Interviewer: The target is a GIY-YIG nuclease family protein from Mycobacteriaceae: MFSSNLTQFSVDPAHNWIAMVRRKQVYKITYPNGKIYVGMDLTGTLLYLGSPSAWQQIAEDLGLDAHRFELTLRKEILWESETATDAEVRAREAKFIHETRANDPAIGYNKMPRYRET

The starting minibinder is: QRRRERLERVLRKLEEAERRAREAEAAAGSSSKLRFEFHFENDNDGERIEVSLRIYREEGDGDGRSLVSELHIDMDSPEFLEFLRLLRERRAQ

Designer: All structures here are predicted, and each effect reflects a computed assessment of the interface, not a measurement.

Interviewer: What happens with R22S and R91K?

Designer: The pair is predicted to diminish binding. In the binder's first helix, serine gives up R22's salt bridge to target E80 and its contact with target L46. Binder K91 hydrogen-bonds to target Y48 but loses target T45. Either loss could matter.

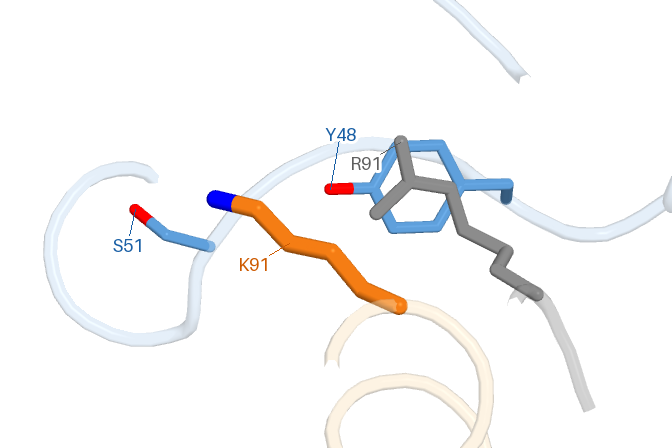
R91K near target Y48 and S51, with the old binder overlaid on the new pose, the old side chain gray, the new orange and target residues blue. Each close-up shows one of several predicted models, with close polar atoms joined by dashes; only those that persist from model to model count as bonds in the text.

Interviewer: And L14M, F36A and F38H?

Designer: This candidate is inferior by the score. On the binder's first strand, A36 keeps its backbone bond but no longer nestles against target K75 and I77. H38 puts a polar ring beside target L47 and L49, while M14 still meets target L47. Reduced hydrophobic coverage is a plausible cause.

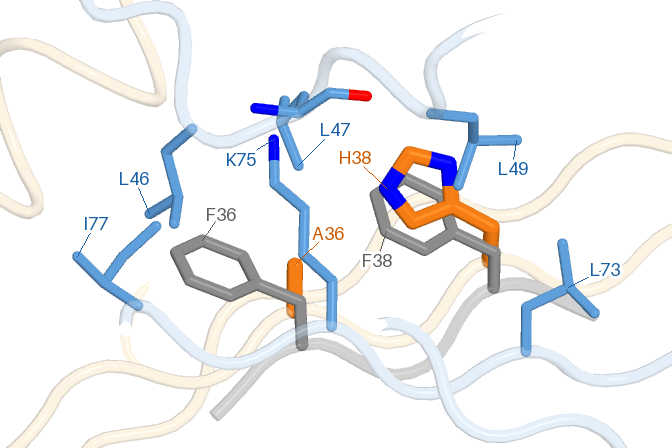
F38H and F36A with target L46, L47, L49, K75 and I77.

Interviewer: What about F40H with D45F?

Designer: They are expected to hurt. Binder F40 rests against target L49 and L71, whereas histidine retains only the backbone bond to L71, suggesting this patch prefers a nonpolar ring. The pose moves too. Binder loop position 45 only grazes target H67 either way.

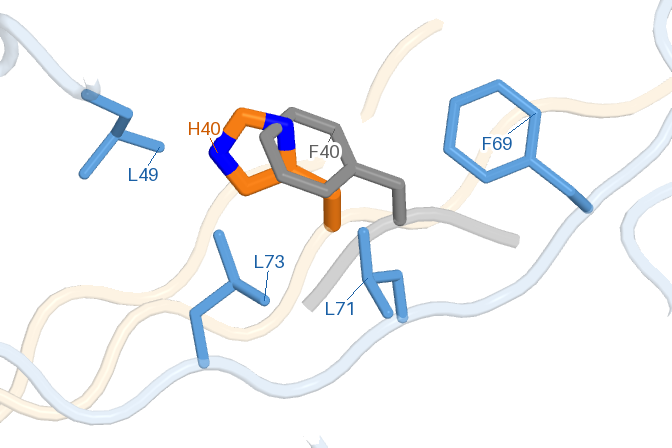
F40H with target L49, F69, L71 and L73.

Interviewer: How do E18S and F36W fare?

Designer: They are predicted to diminish binding sharply. Serine drops the binder helix's hydrogen bond to the backbone of target L46. Tryptophan, although larger, loses target I77, and the binder repositions. Shape may matter as much as hydrophobicity here.

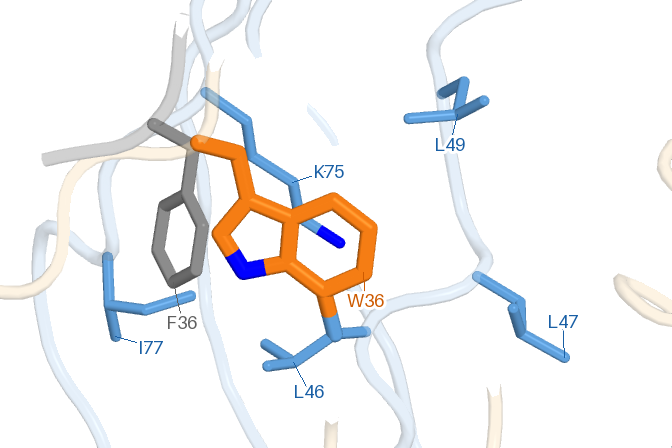
F36W with target L46, K75 and I77.

Interviewer: And H39N with G46A?

Designer: The score is essentially unchanged, so the starting design stays. Binder N39 preserves the hydrogen bond to target T72 and adds one to E70, so it may fill histidine's polar role. Loop residue G46 has little contact to lose.

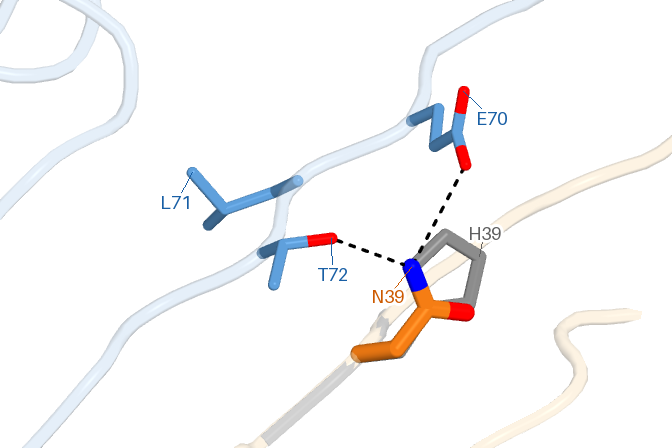
H39N with target E70, L71 and T72.

Interviewer: What do F36E, N44D and A92I do?

Designer: They are expected to hurt greatly. Binder E36 forms a salt bridge with target K75 but abandons L46 and I77, probably a poor trade on a greasy surface. Binder D44 also loses the hydrogen bond to target R68, and position 92 stays out of contact.

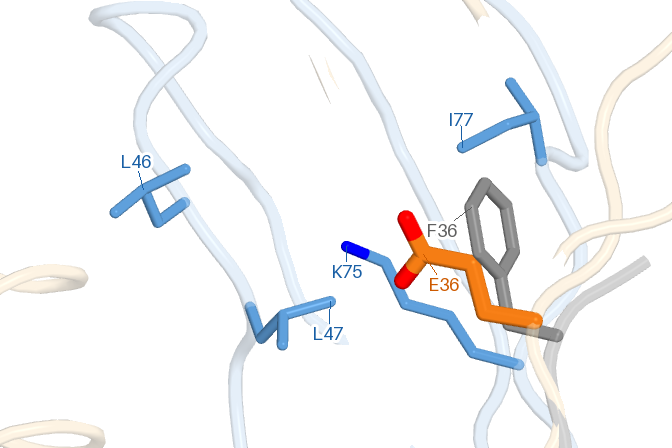
F36E with target L46, L47, K75 and I77.

Interviewer: How about R22Y, E25L and R91K?

Designer: This candidate scores about level and is not kept. Binder Y22 replaces the salt bridge to target E80 with hydrogen bonds to Q25 and E80, and L25 removes a negative charge near that glutamate. In an altered pose, binder K91 pairs with target D41. Gains and losses may cancel.

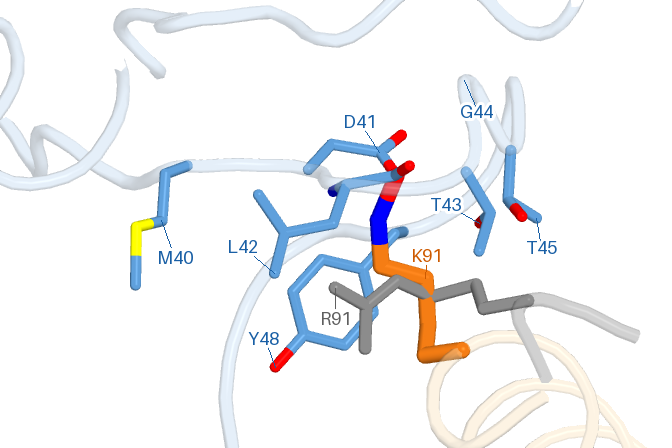
R91K near target D41, T45 and Y48, with the old binder superimposed on the new pose.

Interviewer: And N42R with R90P?

Designer: Together they are predicted to boost binding, making this the best design so far. Binder P90 settles against target Y48, where arginine has no lasting contact. R42 makes fewer hydrogen bonds but keeps backbone pairing with target F69. As the pose adjusts, binder F80 reaches that same phenylalanine and L87 forms a backbone bond with target L49. Closer engagement of the second helix may explain the gain.

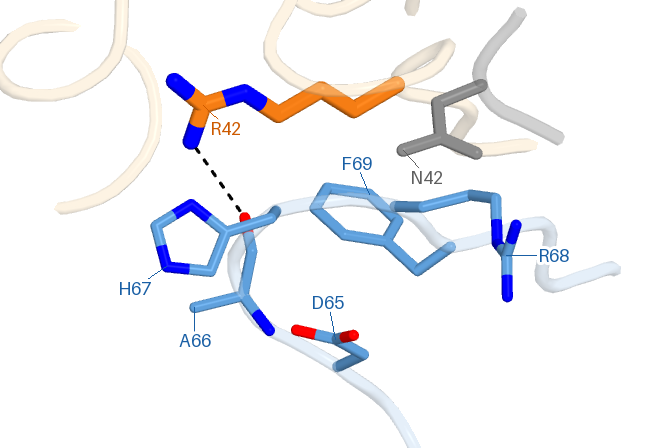
N42R with target A66, H67, R68 and F69.

Interviewer: From there, what about E18D and L87S?

Designer: The result is inferior by the score. Both smaller side chains lose target L47, including E18's hydrogen bond to its backbone. Binder F38 and L53 also leave that leucine as the pose changes, so uncovering it is a likely cost.

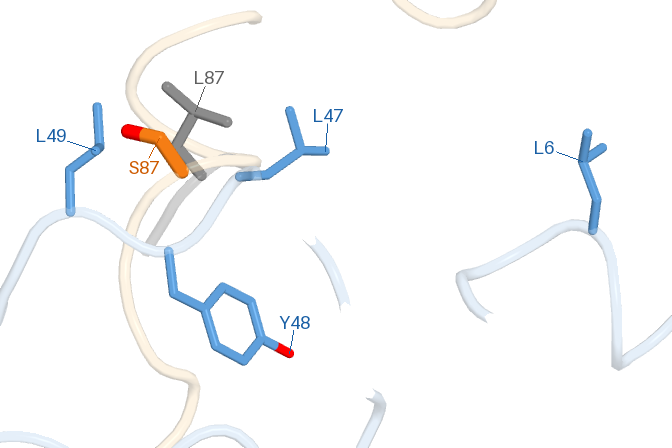
L87S with target L47, Y48 and L49.

Interviewer: What comes of I49K and R88E?

Designer: Predicted binding is greatly diminished. On the binder's second strand, lysine loses isoleucine's contact with target F69, and on the second helix, glutamate loses arginine's contact with target W55. The binder shifts, and its F80 also leaves F69. Both target rings seem to benefit from cover.

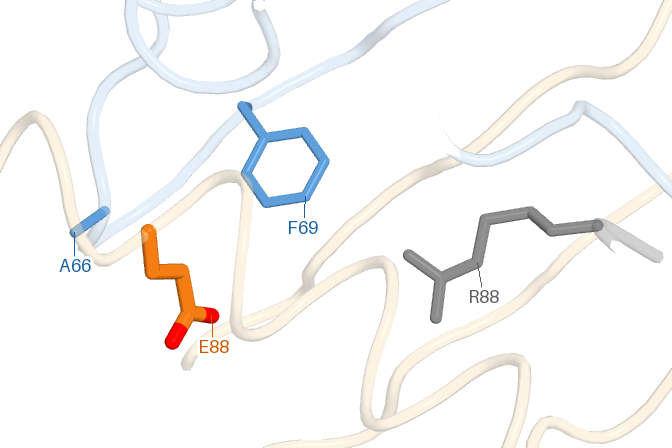
R88E near target A66 and F69, with the old binder overlaid on the new pose.

Interviewer: And L84F with R88M?

Designer: This candidate is superior by the score, and both mutations carry forward. Binder F84 reaches target W55 and L71, where leucine makes no stable contact. M88 lies against target P52 and W55, and its backbone hydrogen-bonds to S51. These nonpolar side chains appear to suit the patch, though their contributions cannot be separated.

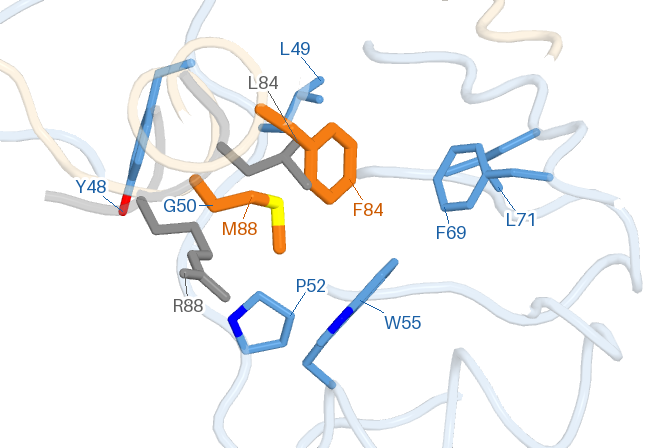
R88M and L84F with target P52, W55 and L71.

Interviewer: How do R22E, L34Q and R35K compare?

Designer: They are far inferior by the score. Binder E22 finds a salt bridge with the target's own R22 but forfeits the one with E80. Binder positions 22 and 34 both release target L46, and K35 lacks the salt bridge to target E76. The new charge pair apparently cannot compensate.

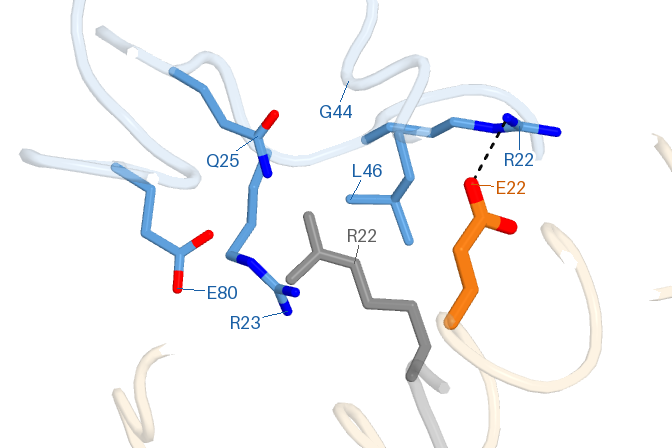
Binder R22E with target R22, R23, L46 and E80.

Interviewer: What about F38L, F84L and M88R?

Designer: The combination is expected to hurt. Binder L38 keeps its backbone bond to target L73 but loses the ring's contacts with L47, L49 and K75. The two reversions also surrender target P52 and W55, so the blame may be shared.

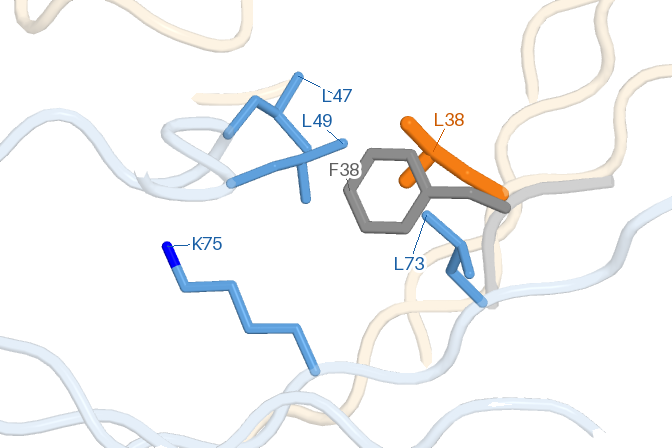
F38L with target L47, L49, L73 and K75.

Interviewer: And L11Y with D43S?

Designer: They are predicted to diminish binding. Neither binder position, in the first helix or the loop, holds on to the target before or after, so the contacts do not explain it.

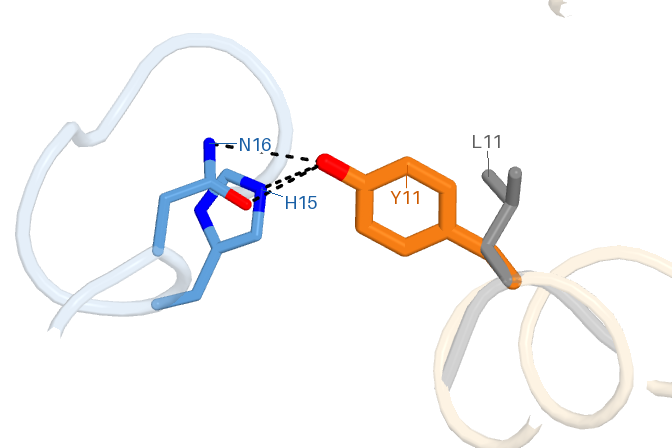
L11Y with target H15 and N16, the old binder superimposed on the new pose.

Interviewer: What happens with E41T, R42S and E89Q?

Designer: These are expected to help, and all join the best design so far. Binder T41 removes a negative charge beside target E70, plausibly easing repulsion. S42 keeps backbone pairing with target F69 and adds a hydrogen bond to that backbone, while losing A66 and H67. Binder Q89 only brushes target Y48. No single mutation can take the credit.

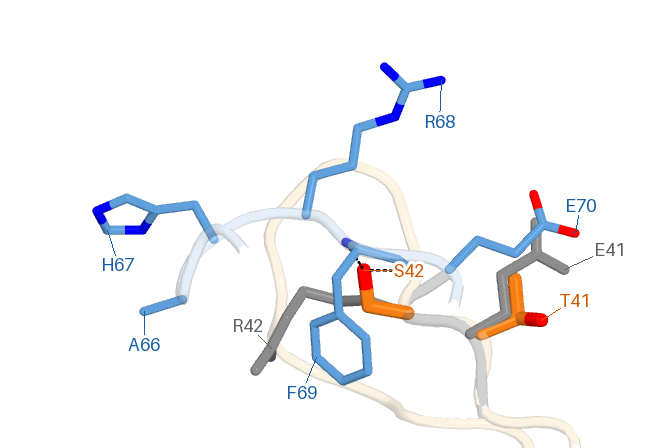
R42S and E41T with target A66, H67, F69 and E70.

Interviewer: How does L11Y do with K33R?

Designer: By the score, it is inferior. Neither position engages the target steadily. Elsewhere, binder I55 and F84 slip off target L47 and L49, respectively, so the effect may be indirect.

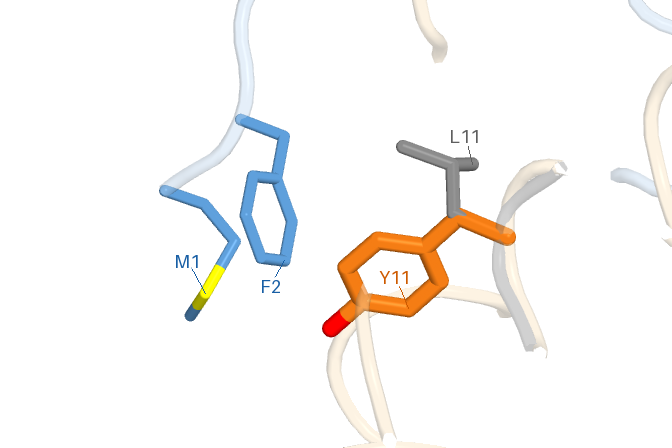
L11Y with target M1 and F2, the old binder overlaid on the new pose.

Interviewer: And E37D with H39Q?

Designer: The pair is predicted to diminish binding. The shorter D37 retains the salt bridge to target R74 but no longer lies along it, and Q39 loses the hydrogen bond to target T72. Histidine and asparagine both make that bond, so geometry seems important beyond polarity.

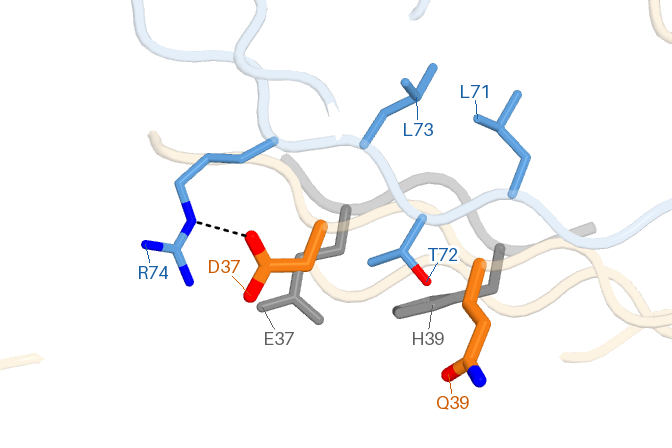
H39Q and E37D with target T72 and R74.

Interviewer: What about L11Y with N44P?

Designer: They are expected to hurt, though neither position has a firm target contact to lose. Proline may constrain the binder's loop, but the mixed gains and losses elsewhere leave the cause unclear.

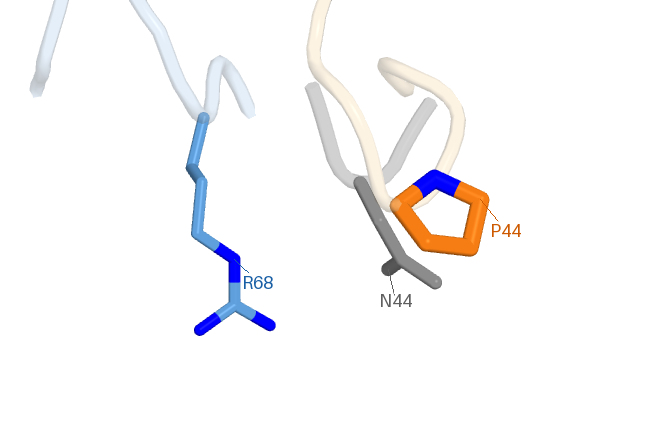
N44P with target R68.

Interviewer: And L11Y with I49V?

Designer: This candidate is inferior by the score. Binder V49 still meets target F69 and Y11 merely skims target S4 and L6, while binder P90 and R91 lose interactions with target T43 and T45. Every candidate carrying L11Y falls behind, which makes it suspect, although it never appears alone.

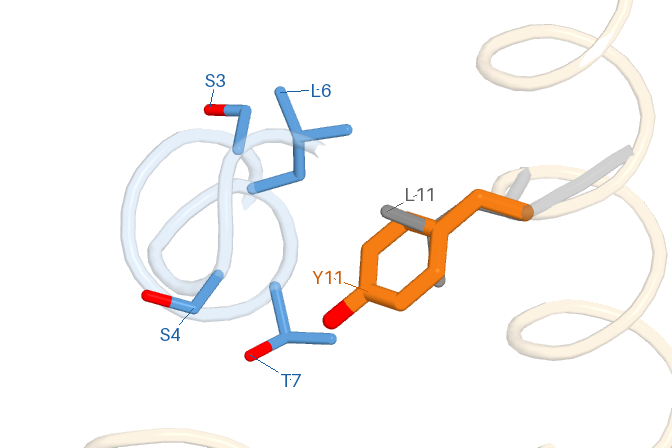
L11Y with target S4 and L6, the old binder superimposed on the new pose.

Interviewer: Which design is best overall?

Designer: The one carrying E41T, N42S, L84F, R88M, E89Q and R90P relative to the start. It is far superior to that design by the score, and its interface is confidently predicted.

Its sequence is: QRRRERLERVLRKLEEAERRAREAEAAAGSSSKLRFEFHFTSDNDGERIEVSLRIYREEGDGDGRSLVSELHIDMDSPEFLEFFRLLMQPRAQ

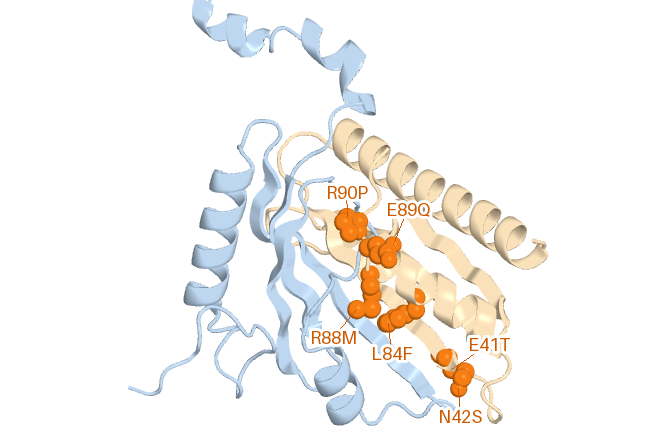
The final complex, with the target pale blue, the binder pale orange and side chains that differ from the start as orange spheres.

Interviewer: What does this target want from a binder?

Designer: The predictions favor a binder strand whose backbone pairs with target F69, L71, L73 and K75, with phenylalanines at 36, 38 and 40 covering the hydrophobic surface around target L46, L47 and L49. Between those rings, they favor glutamate at 37 for target R74 and histidine or asparagine at 39 for target T72, followed by small, neutral polar residues at 41 and 42.

Around the strand, they favor binder E18 reaching the target backbone, a hydrogen-bonding partner at 22 for target E80, and I49 against target F69. Nonpolar F84, L87, M88 and P90 extend the cover over target Y48, L49, P52 and W55.

Although the mutations come in groups, the predictions argue against replacing the strand's phenylalanines, shortening binder E18 or L87, and putting lysine at 49, glutamate at 22 or 88, or tyrosine at 11.